# Changing a minibinder's interface with a bacterial GNAT acetyltransferase

The target was a bacterial N-acetyltransferase of the GNAT family, possibly a single domain of the full protein.

Target sequence: MKIILENNANQKDTEVIKNGLKEYNKQFSDADNHEDLSVFLRDENNNVIGGLIGGTYWDWLHIDALWLSKEARHKGYGNQLLQKAENEAIKRGCNHAHLDTHDFQAVEFYKKNGYTICGQLDDLPKGYNRYLLKKDLQTE

The 91-residue starting minibinder: SAEEEAAADAFLASLDYDALTDDEKAFVDGLRRVHEDYRNGRLKEHAEMFSNALALASENLPDDGPDSLDGRLIKAFDIYYDELLKPAIDQ

This is the structural model for those sequences.
Amino acid sequence: MKIILENNANQKDTEVIKNGLKEYNKQFSDADNHEDLSVFLRDENNNVIGGLIGGTYWDWLHIDALWLSKEARHKGYGNQLLQKAENEAIKRGCNHAHLDTHDFQAVEFYKKNGYTICGQLDDLPKGYNRYLLKKDLQTE
Amino acid sequence: SAEEEAAADAFLASLDYDALTDDEKAFVDGLRRVHEDYRNGRLKEHAEMFSNALALASENLPDDGPDSLDGRLIKAFDIYYDELLKPAIDQ
Repeated sequence: MKIILENNANQKDTEVIKNGLKEYNKQFSDADNHEDLSVFLRDENNNVIGGLIGGTYWDWLHIDALWLSKEARHKGYGNQLLQKAENEAIKRGCNHAHLDTHDFQAVEFYKKNGYTICGQLDDLPKGYNRYLLKKDLQTE
Repeated sequence: SAEEEAAADAFLASLDYDALTDDEKAFVDGLRRVHEDYRNGRLKEHAEMFSNALALASENLPDDGPDSLDGRLIKAFDIYYDELLKPAIDQ
């Protein structure tokens, strides 16, 4: 038995680890129920000029990116894209949303949309903090 | 243009930071960080992040017309995007 660091591991070997984890998780019947979620802002020519991408898994919405092109800025579309993603997650049965971001200005946007900071890593990257944010999607 | 960039720099330098709302402070902090990273040769590493973050942060500013303080902040962002951020993202 030996433990070896391999900086350039081949995909076949890394897949053994990934597949082993997948086999373990299948025992719980609620393993991977991930479903992609995308909301696009399109112009009159059907070009994507903004959007949100993420997914739902378990009881959670995860947001991976929310982006607005120059022509889409300052018009409330960021709020509308986020609301539409959250409403879809609620329809799928999600009660929570999370994301992470590494810039203070995006944190303020999400706070105004009901998100709260629940974690922080300093200097990721250097000079910037990474924030984990969450929101309860169901009213109580 | 270089003239618009210089006007944006002068406008941001003229602000009474303590008189700003919290939303305005957050936005100004972001714009000043863009300029700082540009001067230090580090903008490329963060340009896409800054562009997206500032676009989202601008949703918090009221649309009080182009001559208002917040309208001028949004214009300064548009100038910094065109002159600093987009060139750094593209190359």

The site included the target's strand at L66–L68, the loop and helical residues from K70 to N79, the stretch from H102 to K112, and the P125–Y128 loop. The binder faced it with helices 2, 3 and 4. Nothing here was measured; all structures and outcomes were computed. Each design was made from the best one so far, called the template.

## Design 1: Y81W

Y81, on binder helix 4, lay against the target's K70 and R73. The Y81W variant was predicted to bind about as strongly as the template, which was retained. Tryptophan touched K70 but not R73, while binder L61 gained a backbone hydrogen bond to target H74 and binder N52 left target W67. These shifts may have cancelled out.

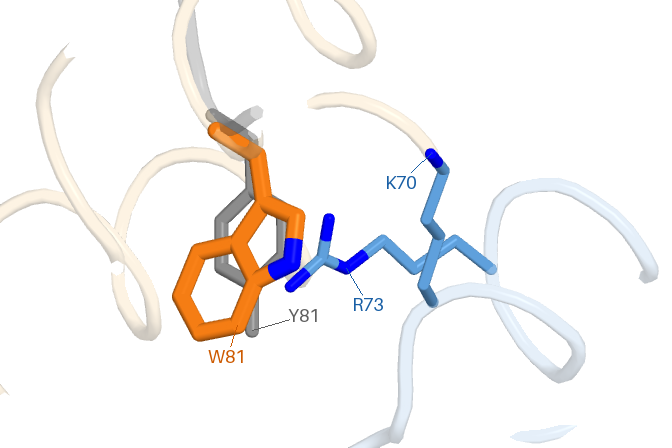
Y81W beside target K70 and R73, with the old side chain gray, the new one orange and target residues blue. These views use one predicted model apiece and draw its polar contacts as dashes; the text goes by what most predictions agree on, which may be fewer bonds.

## Design 2: M49F/F50A/A57P

On binder helix 3, M49 touched target H102 and Y128, F50 also touched Y128, and A57 met target Q105. Together, the changes shifted predicted binding very unfavorably and were dropped. No reliable pose emerged. Proline may have disrupted the helix, though altered packing around Y128 could also have contributed.

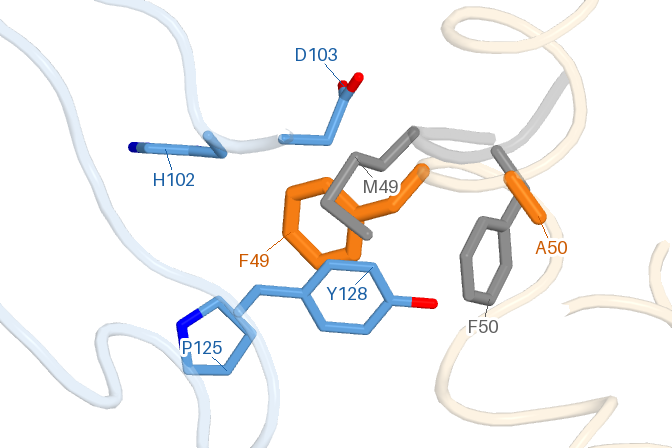
M49F and F50A with target H102, D103, P125 and Y128.

## Design 3: F50I/N60A

Binder F50 rested on target Y128, while N60 hydrogen-bonded to the target's E108 backbone and touched its K112. Predicted affinity stayed about level, so the template was unchanged. I50 still reached Y128, A60 kept only the K112 contact, and binder D23 added packing against K112. The lost hydrogen bond seemed dispensable, at least in this pairing.

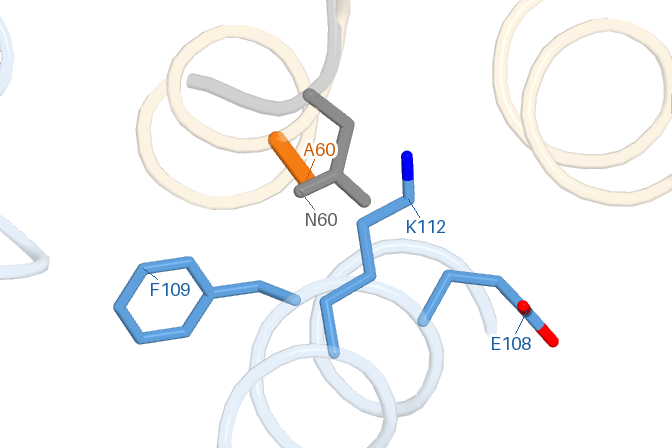
N60A with target E108, F109 and K112.

## Design 4: L56E/F77I

Binder L56 sat against the target's hydrophobic L66 and F109, and F77 lay along target R73. The pair greatly underperformed the template in the prediction and was discarded. The binder could not be placed with confidence. Burying a carboxylate among nonpolar groups was a plausible cost, but F77I was not tested separately.

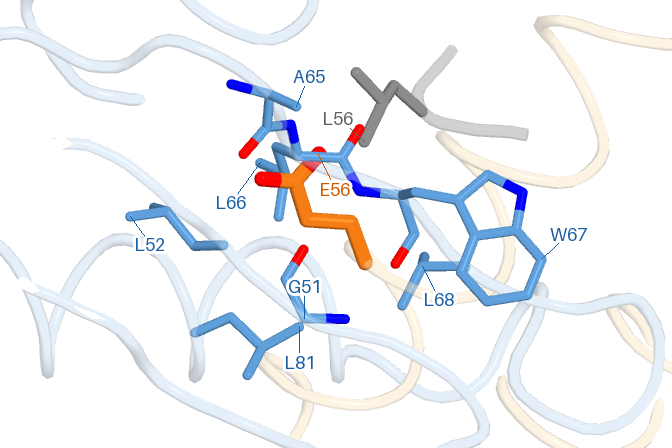
L56E, laid onto the template's pose, near target L66, W67 and L68.

## Design 5: H46Y/N60A/D82E

Binder H46 touched target P125 and Y128, N60 bonded to the backbone of target E108, and D82 formed a salt bridge with target K70. The variant was predicted to perform worse than the template and was set aside. Its pose was too uncertain to explain why. N60A had been tolerated in design 3, which cast more suspicion on the other two changes.

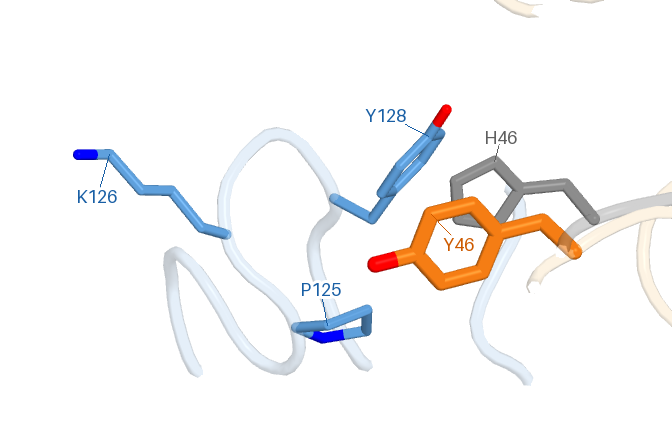
H46Y with target P125, K126 and Y128.

## Design 6: R33K/N60K

R33, on binder helix 2, hydrogen-bonded to the target's G127 backbone and leaned on its Y128; binder N60 met target E108 and K112. This variant was expected to bind far less strongly and was not kept. It yielded no trustworthy pose. Lysine may have lacked arginine's reach at 33, or been repelled by K112 at 60.

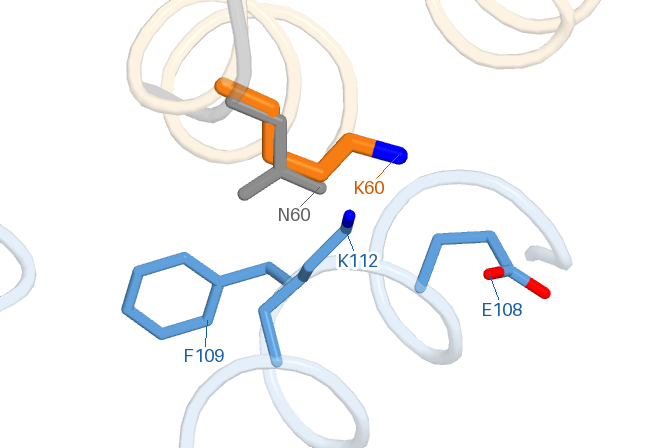
N60K with target E108, F109 and K112.

## Design 7: A26T/H46F

A26, on binder helix 2, made a backbone hydrogen bond to target Q105, and H46 lay against target P125 and Y128. The changes shifted modelled binding favorably, and this design became the template.

T26 kept the bond and added packing on the target's Q105 and E108. F46 kept histidine's partners, and binder R42 gained a hydrogen bond to the backbone of target K126. Threonine's extra bulk may have helped, as may a nonpolar ring against proline and tyrosine; the effects could not be separated.

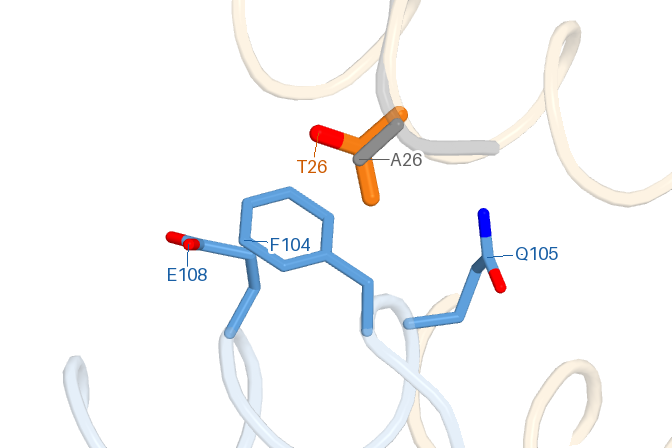
A26T with target F104, Q105 and E108.

## Design 8: A55Q

A55, on binder helix 3, touched target R73. The change weakened predicted affinity, so alanine stayed. Glutamine hydrogen-bonded to the target backbone at L66 and L68 and contacted W67, L68 and R73. However, binder N52 lost its own bond to L66, and binder E59 and Y81 lost packing on target G76 and R73, respectively. The longer side chain apparently made its contacts at its neighbors' expense.

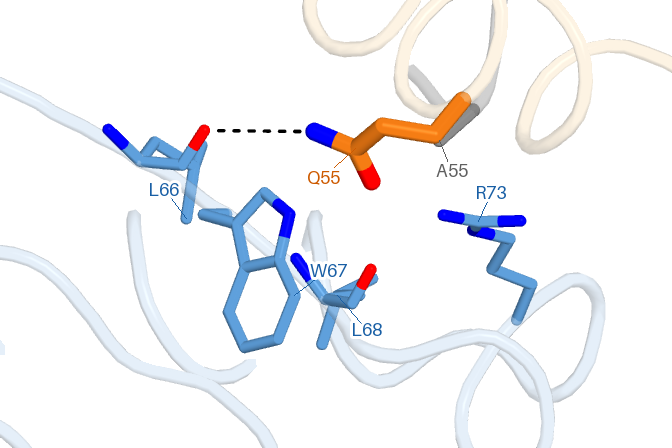
A55Q with target L66, W67, L68 and R73.

## Design 9: G30Q/F46L

G30, on binder helix 2, only grazed target Q105, while F46 rested on target P125 and Y128. The pair fell far below the template in the prediction and was dropped.

Q30 reached the target's F104 and Q105 backbone, L46 kept the ring's partners, and binder R33 gained a hydrogen bond to Y128. Yet binder M49, N52 and Y81 lost interactions with target D103, L66 and R73, respectively. Bulk at 30 may have nudged the binder aside, or leucine may have fitted the loop less well.

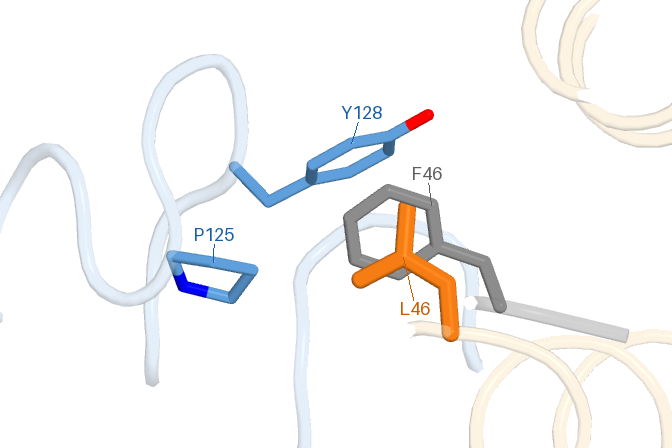
F46L with target P125 and Y128.

## Design 10: L56F/E59H

Binder L56 contacted target L66 and F109, while E59 hydrogen-bonded along the target backbone from H74 to G78. The variant's computed performance was far worse than the template's, and it was discarded. No dependable pose was found. Phenylalanine may have been too bulky, and histidine probably could not reproduce the carboxylate's bonding.

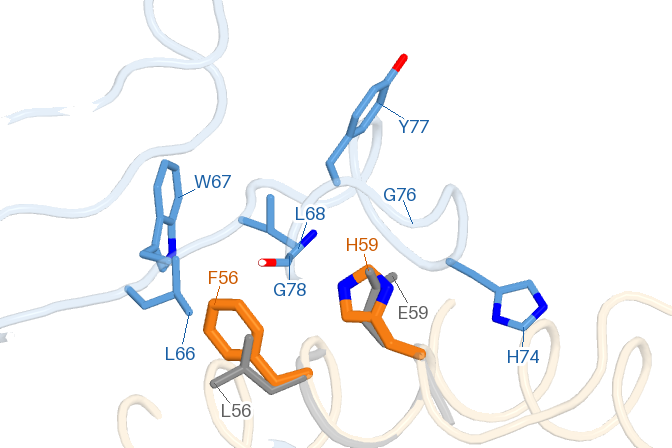
E59H and L56F with target L66, L68, H74, G76, Y77 and G78.

## Design 11: F50L

F50, on binder helix 3, lay against target Y128. The F50L variant was predicted to bind more strongly and became the template. Leucine kept that contact, and farther along the helix E59 gained a hydrogen bond to the backbone of target N79. A somewhat smaller hydrophobic residue may have let the helix settle better. Shape could matter too, since isoleucine, paired with N60A, had brought no gain.

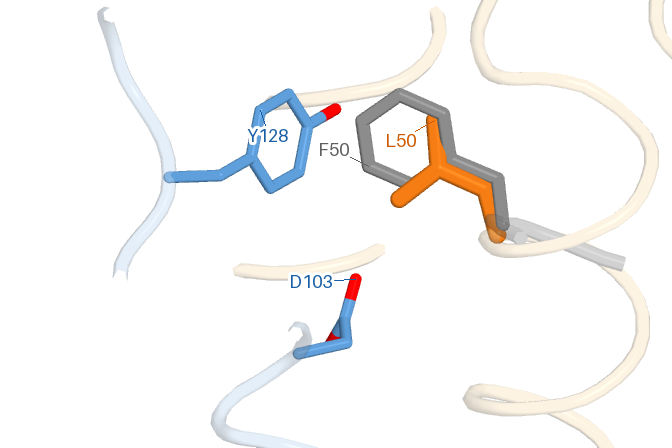
F50L with target D103 and Y128.

## Design 12: A2P/E24Q/I74K

Binder A2 and E24, on helices 1 and 2, had no lasting target contact, while I74, on helix 4, touched target H74. The changes moved predicted binding favorably, and all were carried into the template. The new lysine still touched H74, and P2 and Q24 made no consistent contact. The contacts did not explain the gain.

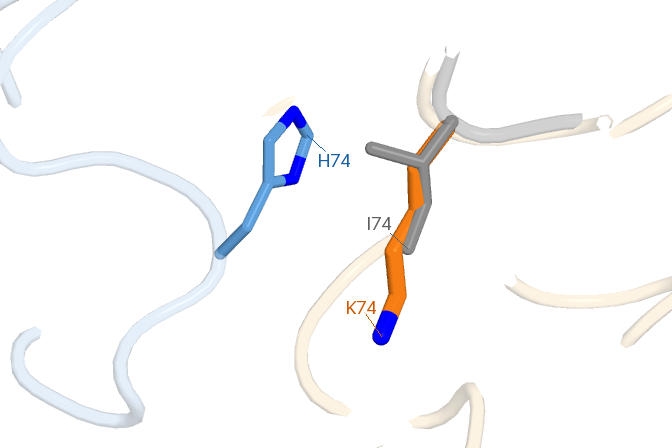
I74K with target H74.

## Design 13: D23Q/D82W

Binder D23 and D82 formed salt bridges with target K112 and K70, respectively. The changes sharply weakened predicted affinity and were rejected.

Q23 no longer held the target, and W82 merely rested on K70. Binder M49 and L50 came off target Y128, and M49 also left target D103, although binder A53 and S58 gained packing on target A106 and H74. Removing both negative charges may have loosened the binder's seating between the lysines.

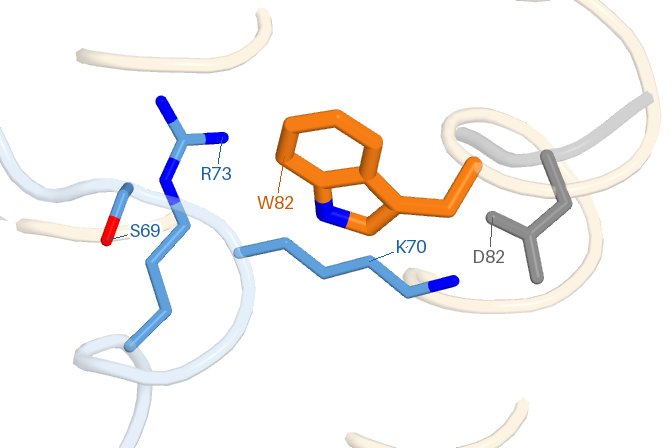
D82W with target S69, K70 and R73.

## Design 14: D23S/T26A/K74N

Binder D23 paired with target K112, T26 engaged target Q105 and E108, and K74 touched target H74. This set underperformed the template in the prediction and was not kept.

S23 scarcely reached K112, A26 retained only E108, and N74 still met H74. Binder E59 also lost its bond to the backbone of target Y77. The missing salt bridge and Q105 contacts were plausible causes, though neither was isolated.

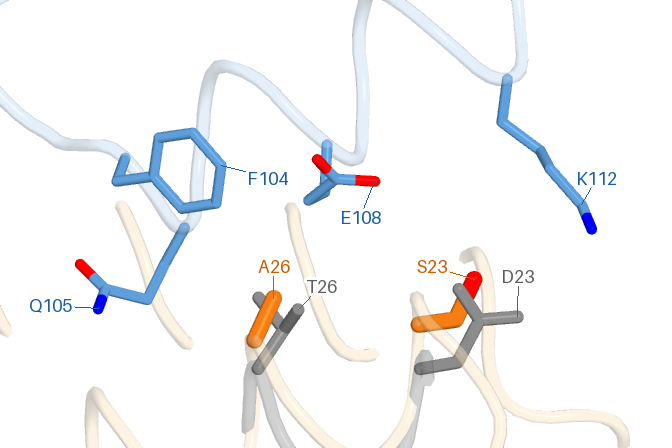
T26A and D23S with target F104, Q105, E108 and K112.

## Design 15: L50M/L56R

Binder L50 touched target Y128, and L56 sat against target L66 and F109. The variant was predicted to perform far worse than the template, so both leucines stayed.

Both new residues kept those partners; M50 added target D103, and R56 hydrogen-bonded to target Y110. Binder N52, however, lost its hold on target L66 and W67. A long, charged side chain in a hydrophobic patch probably cost more than its new bond returned, though L50M may have contributed.

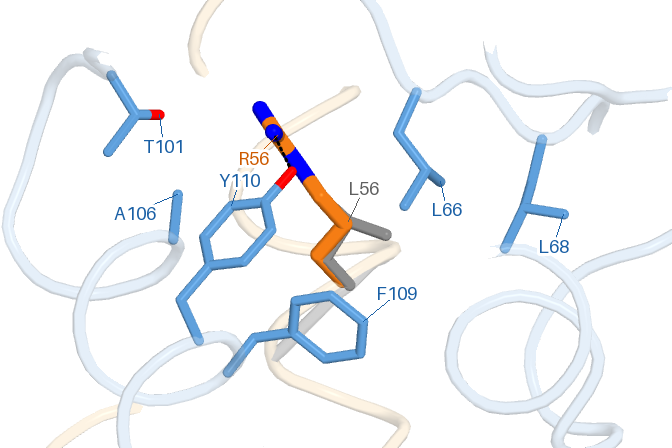
L56R with target L66, L68, F109 and Y110.

## Design 16: E59M

Binder E59 hydrogen-bonded to the target backbone from G76 to N79 and packed against the target's G76, G78 and F109. The E59M variant was expected to bind far less strongly, and glutamate was retained.

Methionine kept the packing and added target L68 but made none of the hydrogen bonds; binder M49 also left target D103. Backbone NH groups at the start of a helix suit a carboxylate, and nonpolar contact apparently could not replace that pairing.

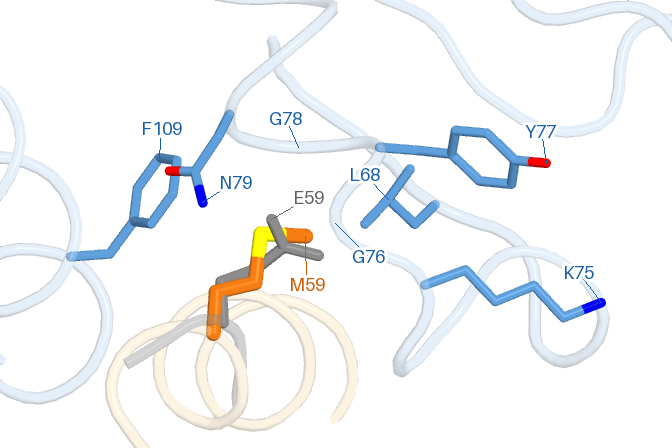
E59M with target L68, G76, Y77, G78, N79 and F109.

## The final design

Design 12 was the best overall and was predicted to bind far better than the start. It carried A2P/E24Q/A26T/H46F/F50L/I74K.

Final sequence: SPEEEAAADAFLASLDYDALTDDQKTFVDGLRRVHEDYRNGRLKEFAEMLSNALALASENLPDDGPDSLDGRLKKAFDIYYDELLKPAIDQ

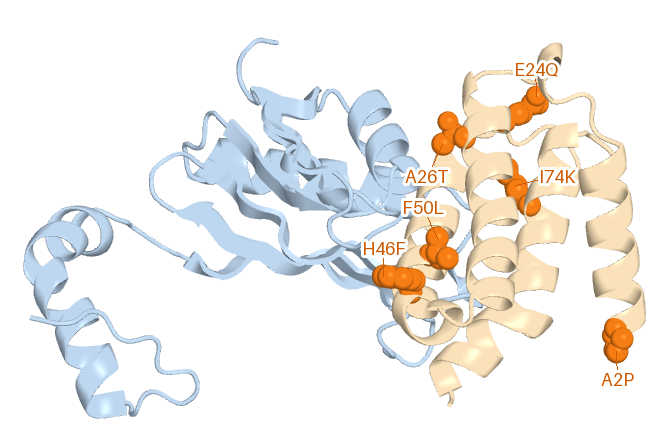
The final complex, with the target pale blue, the binder pale orange and side chains that differ from the start as orange spheres.

## What this target wants from a binder

The predictions favored an interface centered on binder helix 3. Single changes gave the clearest evidence: glutamate at 59 for the target's G76–N79 backbone, small alanine over glutamine at 55, and leucine over phenylalanine at 50, against target Y128.

Combined changes suggested the rest less firmly. The favored binder had leucine at 56 against target L66 and F109, phenylalanine at 46 and arginine at 33 on the target's P125–Y128 loop, and threonine at 26 beside target Q105. Aspartates at 23 and 82 paired with the target's lysines. Binder positions 60 and 81 tolerated some variation.

The predictions argued against designs that put charge or extra bulk at 56, placed proline within helix 3, enlarged G30 or removed the salt bridges. Several poorer designs gained contacts while losing binder N52's bond to the target strand, so a new contact was worth weighing against whatever it displaced.